User: The target is a YCII-related domain-containing protein from Cyanophyceae.

Target sequence: MAWFVKLEEGIVTKARFDAVVPEHLAWLAQLERQGHRPVSGYWADRRGCNGDGAGGMLLFWADSWEEADALVRQDPLIRHGCVRWTLHAWTTVFGSPGAH

Starting antibody Fv: VH: DVQLQESGPSLVKPSQTLSLTCSVTGDSVEFGYWSWIRKFPGNRLEYMGYVYYDGSTEYNPSLKSRISITRDTSKNQYYLDLNSVTTEDTATYYCANSSEFYWGQGTLVTVSA VL: DIVLTQSPATLSVTPGNSVSLSCRASQSISYSLHWYQQKSHESPRLLIKYSDTLNSGIPSRFRGRGRGTRFRLSINSVETEDFGMYFCQQEFGRIPTFGGGTKLEIK

Modelled complex:
């Protein structure tokens, strides 16, 4: 069990990205109900985007790498190809992740 | 609404290539991922493979030497080619948008001499 | 390959009674399991996605649960329209696989 981080950048138009956002937010709510403690945000300075959308980060709790990978691949933004992304197991060195 | 429609021959001879077309309306094949799935007599379902939005593919290992899934974004279609068919390839073939779980109506393909 | 074992193969029920269908995975698949209904000569119809999320337009008498290797589909108060085949599908592996199906039939 560990914390995981998904980093992402938008690679489609803002219109295409925004069409998927409601479904993406529903997926985040599902992660929360399932106890994965998601903390999601986007870059306030809007750096790192190749399309119209901002890049961002999702921090969440999962039992294994395999579960974490499966969970993020359910993300509508990923299923529809709206972002390029990477996934990392994250070891806390200092502080605690934000609470939900 | 997304709609998918399979088209192609209903009868194919053994050793030939089975070629099917899926025509898509209501979304673009440039987004999400697009699958072929078949149902054998006796209700067994087999996931054959898919083409992802970037053109990359994943194939069922049992079919890997015989299967090709391609797309044509200008026609908003994607295709199945299954080489060297036998009577055991007789099935109903479905195209599907696996990103949103939509299925076509299915088309029966019979492989018979 | 991830093998899904559905049980029972056939389930006979009187309309109005409740039933539960089982799907077991050969390895952990987290929540990555979907439930489909298929009636004769029709395409599969998605009922439940990701173990427990009811698909749009599906009656609330259908309910899914499970995580890991053991999953169940429940139908509270079976209606005559519910008879047919039920399949589970995993999407954890690179290539999805299906269970062998459960036939729900009138008793």
């Amino acid at each position: 069990m560990a914390w995981f981080v998904k980093l992402e950048e938008g690679i489609v138009t803002k219109a295409r990205f925004d069409a998927v956002v409601p479904e993406h937010l529903a997926w985040l709510a599902q992660l929360e109900r399932q106890g994965h403690r998601p903390v999601s945000g986007y870059w306030a300075d809007r750096r790192g985007c190749n399309g119209d959308g901002a890049g961002g980060m999702l921090l969440f709790w999962a039992d294994s790498w395999e579960e974490a990978d499966a969970l993020v691949r359910q993300d509508p933004l990923i299923r529809h190809g709206c972002v390029r992304w990477t996934l990392h197991a994250w070891t806390t060195v200092f502080g605690s992740p934000g609470a939900h | 609404d997304v709609q998918l429609q399979e088209s192609g021959p209903s009868l194919v001879k053994p050793s030939q290539t089975l070629s099917l077309t899926c025509s898509v309306t209501g979304d673009s094949v440039e987004f999400g991922y697009w699958s072929w799935i078949r149902k054998f007599p006796g209700n067994r379902l087999e996931y054959m493979g898919y083409v992802y939005y970037d053109g990359s593919t994943e194939y069922n290992p049992s079919l890997k030497s015989r299967i090709s899934i391609t797309r044509d974004t200008s026609k908003n279609q994607y295709y199945l080619d299954l080489n060297s068919v036998t009577t055991e390839d007789t099935a109903t073939y479905y195209c599907a948008n696996s990103s949103e779980f939509y299925w076509g109506q299915g088309t029966l393909v019979t492989v018979s001499a | 390959d991830i093998v899904l074992t559905q049980s029972p193969a056939t389930l006979s029920v009187t309309p109005g009674n409740s039933v539960s269908l089982s799907c077991r995975a050969s390895q952990s698949i987290s929540y990555s399991l979907h439930w489909y209904q298929q009636k004769s000569h029709e395409s599969p119809r998605l009922l439940i996605k990701y173990s427990d999320t009811l698909n749009s337009g599906i009656p609330s008498r259908f309910r899914g649960r499970g995580r890991g290797t053991r999953f169940r589909l429940s139908i509270n108060s079976v209606e005559t329209e519910d008879f047919g085949m039920y399949f589970c599908q995993q999407e954890f592996g690179r290539i999805p696989t299906f269970g062998g199906g459960t036939k729900l039939e009138i008793k």

Expert: All structures and binding outcomes here are computed predictions, not measurements.

User: Numbering each chain sequentially, is heavy-chain Y52D with light-chain Y31E worse at binding than the starting design?

Expert: No, it is predicted to be about equivalent, so the start remains the current lead. Heavy-chain position 52, in CDR-H2, loses its hydrogen bond to the target's I78 backbone. Light-chain E31, in CDR-L1, still touches target Q34 and hydrogen-bonds to H36, but brings negative charge near E67. Gains and losses may cancel.

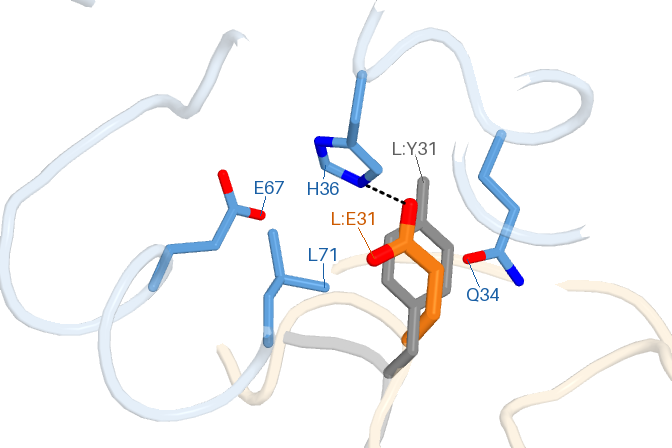
Light-chain Y31E near target Q34, H36 and E67, with the old side chain gray, the new one orange and target residues blue. Throughout, dashed lines are the polar contacts of just the one model drawn; the text follows the consensus of the predictions, so the two can differ.

User: True or false: heavy-chain Y33S/Y52I strengthens binding.

Expert: False; predicted binding gets far weaker, with no reliable pose. Y33, in CDR-H1, lies against target R79 and hydrogen-bonds to it, while Y52 bonds to I78. Since the previous trial tolerates losing Y52, removing the Y33 ring is a plausible cause, though it is not isolated.

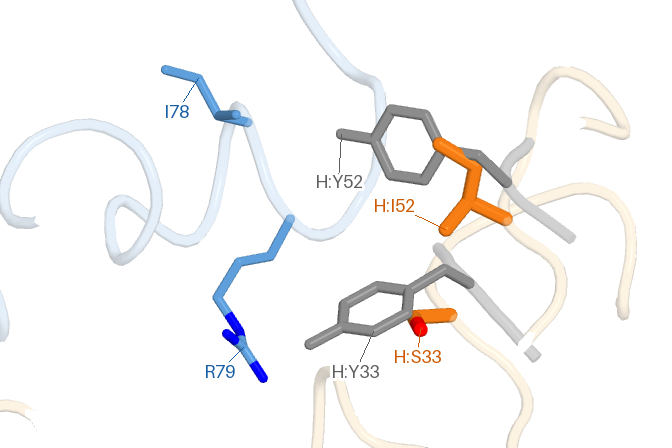
Heavy-chain Y33S/Y52I with target I78 and R79.

User: Does binding survive heavy-chain F31L intact?

Expert: No, it is predicted to weaken. In CDR-H1, phenylalanine rests against target V12 and R16, whereas leucine reaches only R16. The smaller side chain probably covers this surface less well.

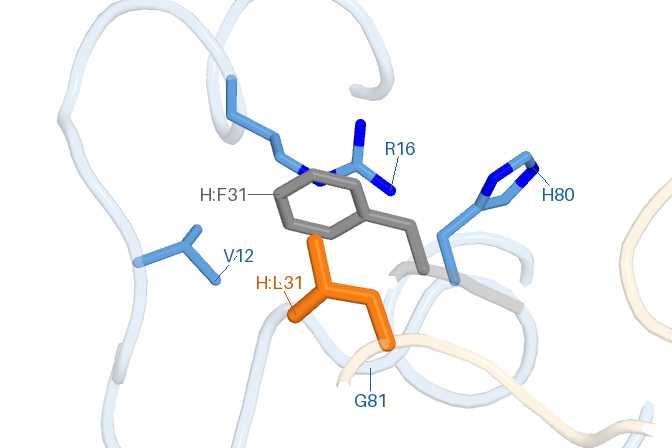
Heavy-chain F31L beside target V12 and R16.

User: Is heavy-chain S99D worse than the current lead?

Expert: Yes, it is predicted to be worse. S99, in CDR-H3, nestles against target R79 and forms backbone hydrogen bonds with it. The aspartate variant has no dependable pose, so contacts cannot explain the loss.

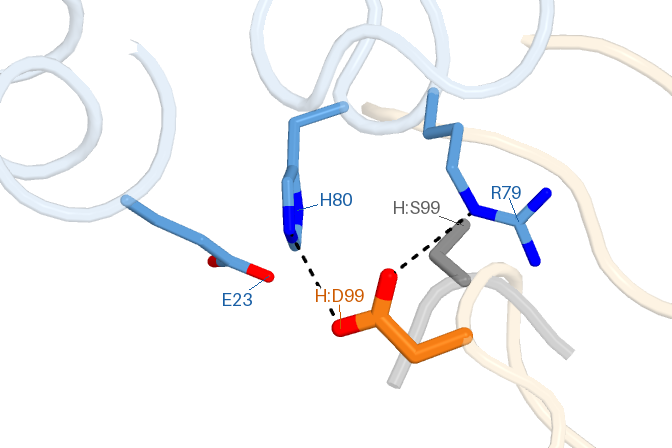
Heavy-chain S99D near target E23, R79 and H80.

User: True or false: heavy-chain S99D with light-chain Y31F strengthens binding.

Expert: True, predicted binding improves, and this becomes the current lead. Where tyrosine touches only target Q34, light-chain F31 settles among Q30, L31, Q34 and L71. Heavy-chain D99 forms a salt bridge with R79 and a hydrogen bond to H80. Because S99D alone hurts, Y31F makes the difference, probably because a ring without a hydroxyl sits better against the leucines.

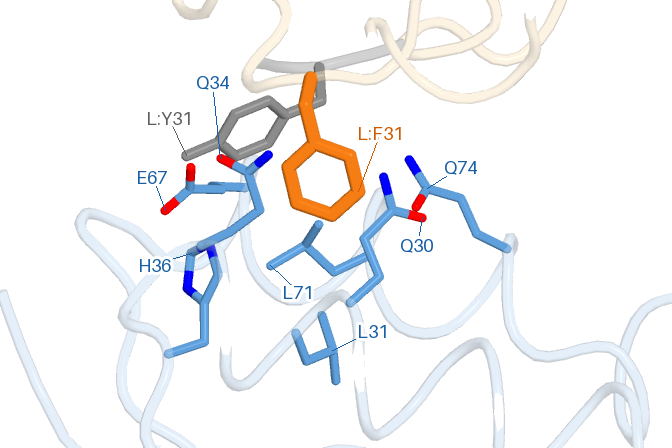
Light-chain Y31F among target Q30, L31, Q34 and L71.

User: Does binding survive light-chain S32L intact?

Expert: Yes, and the predicted improvement is large, making this the current lead. The CDR-L1 serine hydrogen-bonds to target Q74, while leucine lies along the helix at A70, L71 and Q74. Light-chain Y50 picks up a hydrogen bond to Q74. Leucine likely buries more nonpolar surface while Q74 keeps a polar partner.

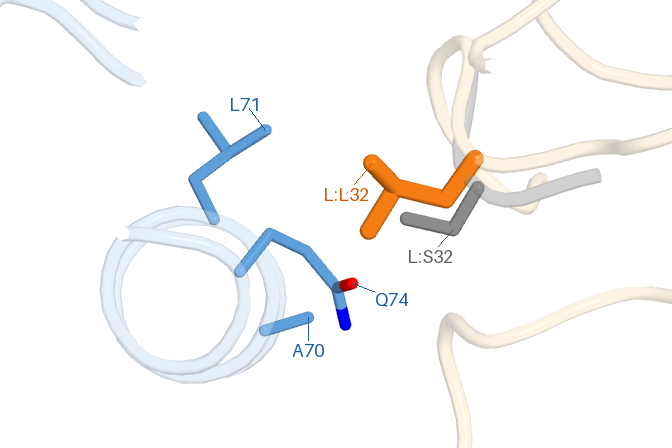
Light-chain S32L against target A70, L71 and Q74.

User: Is light-chain F31I/F92P worse than the current lead?

Expert: Yes, it is predicted to be far worse, and no credible pose emerges. The changes remove the F31 ring beside target L31 and L71, and the F92 ring, in CDR-L3, that covers E66, E67 and A70. Proline may also distort the loop. Either change could be responsible.

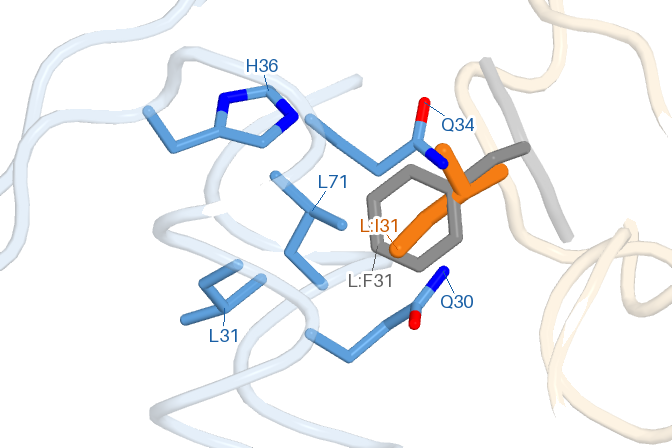
Light-chain F31I with target Q30, L31, Q34 and L71.

User: True or false: heavy-chain S98D with light-chain S30Y strengthens binding.

Expert: False; modelled binding gets far weaker. Heavy-chain position 98 keeps its backbone hydrogen bond to target R79. Light-chain Y30 touches D63 and E67 but lacks serine's hydrogen bond to E67. That loss may matter, as may adding another acid to CDR-H3, but the trial cannot separate them.

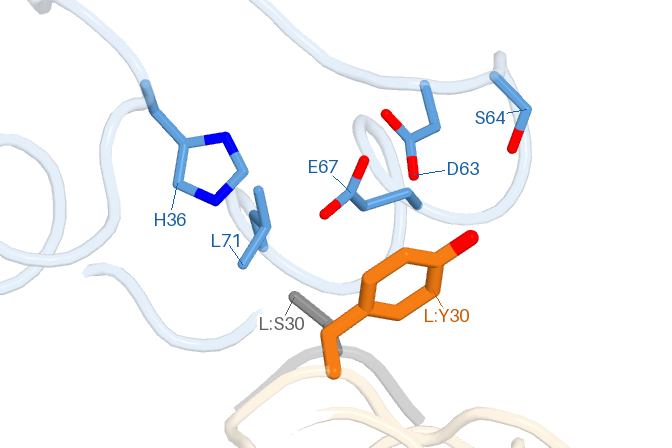
Light-chain S30Y near target D63 and E67.

User: Does binding survive light-chain L32F/T53I intact?

Expert: No, it is predicted to weaken greatly, leaving the pose uncertain. Phenylalanine may fit poorly in leucine's place against target A70, L71 and Q74. Isoleucine also lacks the hydroxyl with which T53, in CDR-L2, bonds to Q30 and R33.

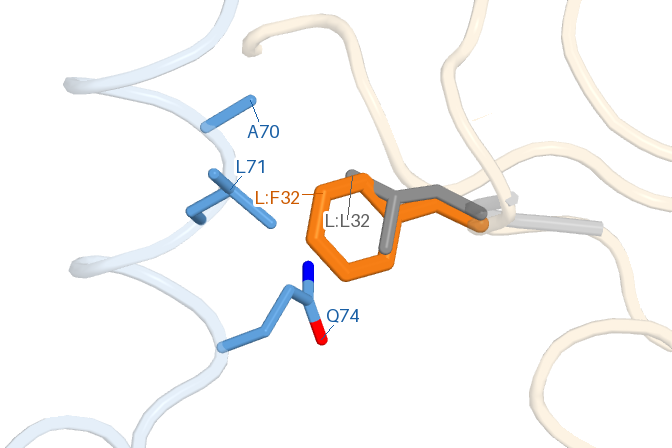
Light-chain L32F beside target A70, L71 and Q74.

User: Is heavy-chain F31Y/G32N worse than the current lead?

Expert: No, it is computed to be roughly equivalent, and the lead stays. Y31 keeps target R16 but loses the contacts F31 makes with H80 and C82 in the lead. Where glycine only grazes R79 and H80, N32 forms a backbone hydrogen bond with R79 and leans on H80, perhaps compensating.

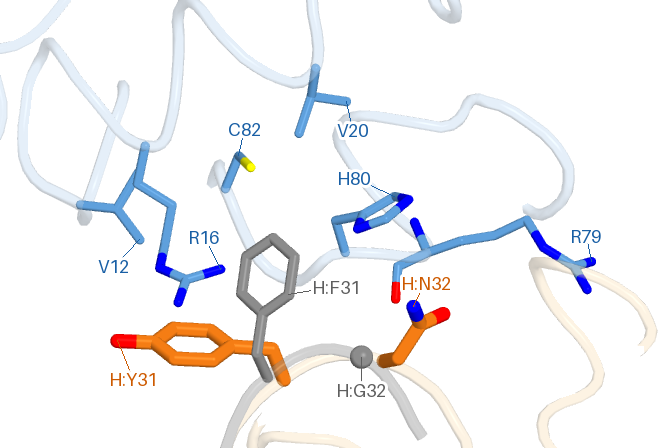
Heavy-chain F31Y/G32N near target R16, R79, H80 and C82.

User: True or false: light-chain L32Y/T53N strengthens binding.

Expert: False; predicted binding drops steeply, without a trustworthy pose. Tyrosine puts a bulky ring where leucine meets target A70 and L71. Asparagine is polar but may not reproduce threonine's bonds to Q30 and R33. Neither effect is isolated.

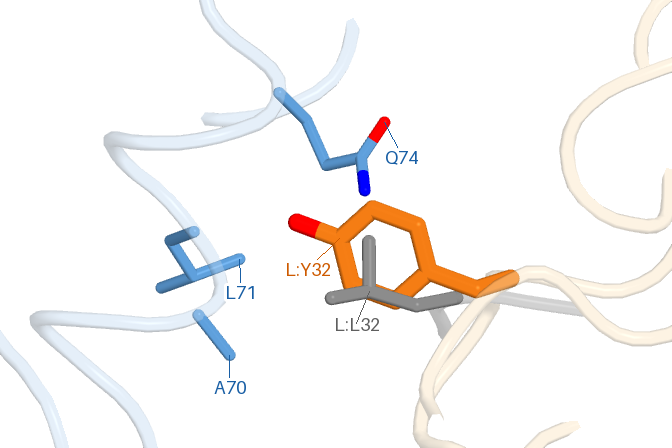
Light-chain L32Y beside target A70, L71 and Q74.

User: Does binding survive heavy-chain D99S with light-chain L32F intact?

Expert: No, it is predicted to become much weaker. In the current lead, D99 no longer shows its salt bridge and sits near the like-charged target E23. Serine removes that charge and regains contact with R79 and H80. F32 touches the same residues as leucine, while light-chain R94 loses contact with R73. These contacts do not explain so large a drop, though a poor fit for the ring is possible.

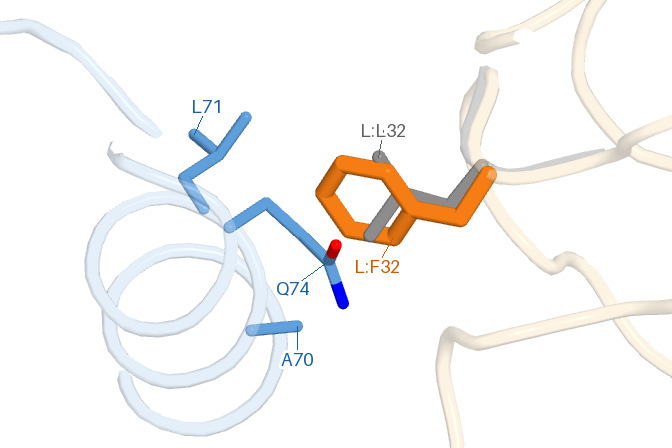
Light-chain L32F against target A70, L71 and Q74.

User: Is heavy-chain D27A with light-chain L32M worse than the current lead?

Expert: Yes, far worse in the prediction. Alanine removes the CDR-H1 salt bridge to target R16. Methionine keeps leucine's contacts with A70, L71 and Q74, but is more flexible and unbranched. The lost charge pair, the altered shape or both could be the cause.

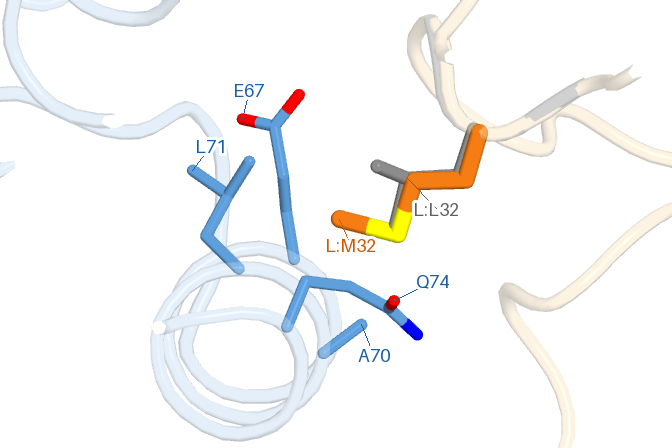
Light-chain L32M near target A70, L71 and Q74.

User: True or false: light-chain F92H strengthens binding.

Expert: False; binding is expected to get weaker. Histidine still meets target E66 and A70 but no longer reaches E67. Despite the nearby acids, this site seems to prefer a larger nonpolar ring.

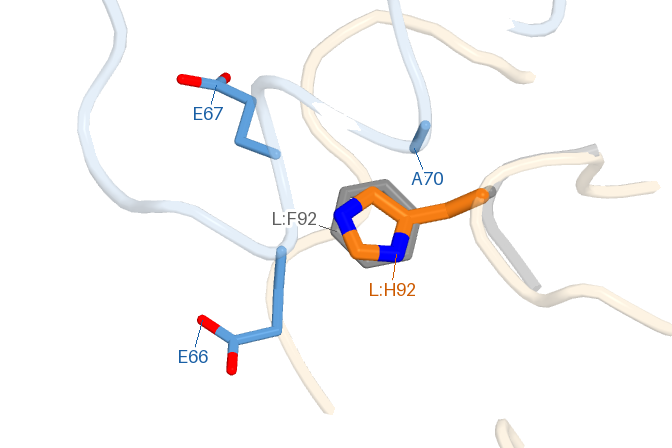
Light-chain F92H beside target E66, E67 and A70.

User: Does binding survive heavy-chain S98Q with light-chain F31H intact?

Expert: No, it weakens in the model. Q98 preserves the backbone bond to target R79. Light-chain H31 keeps Q30 and Q34 but loses L31 and L71, which suggests that nonpolar contact matters here, although S98Q may contribute.

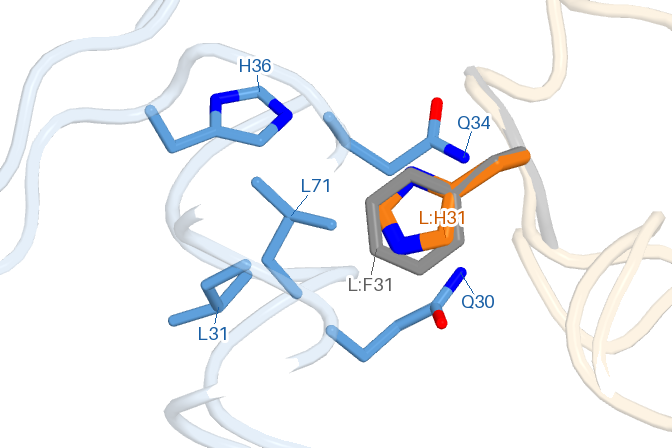
Light-chain F31H among target Q30, L31, Q34 and L71.

User: Which design is best overall?

Expert: The one carrying heavy-chain S99D and light-chain Y31F/S32L. It is predicted to bind far better than the start, with a confidently modelled interface.

Final sequence: VH: DVQLQESGPSLVKPSQTLSLTCSVTGDSVEFGYWSWIRKFPGNRLEYMGYVYYDGSTEYNPSLKSRISITRDTSKNQYYLDLNSVTTEDTATYYCANSDEFYWGQGTLVTVSA VL: DIVLTQSPATLSVTPGNSVSLSCRASQSISFLLHWYQQKSHESPRLLIKYSDTLNSGIPSRFRGRGRGTRFRLSINSVETEDFGMYFCQQEFGRIPTFGGGTKLEIK

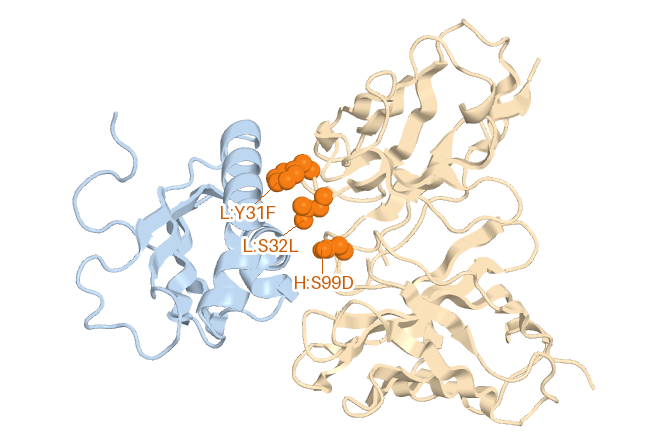
The whole final complex, with the target pale blue, the binder pale orange and side chains that differ from the start as orange spheres.

User: What does this target want from a binder?

Expert: The predictions chiefly favor nonpolar side chains on the helical patch around target L31, A70 and L71, namely phenylalanine at light-chain 31 and leucine at light-chain 32. They also favor phenylalanine at light-chain 92, over E66, E67 and A70, and a ring at heavy-chain 31, beside R16.

Polar partners surround that patch. Heavy-chain Y33 and light-chain E91 hold target R79, heavy-chain D27 pairs with R16, and light-chain S30 and T53 hydrogen-bond to E67 and Q30/R33, respectively. These look worth keeping, though none is tested alone. Heavy-chain D99 comes along with light-chain Y31F and has no demonstrated benefit of its own.

The predictions disfavor leucine at heavy-chain 31 and histidine at light-chain 92. Replacing light-chain F31 with isoleucine or histidine, or L32 with an aromatic residue or methionine, also fares poorly, though always alongside another change.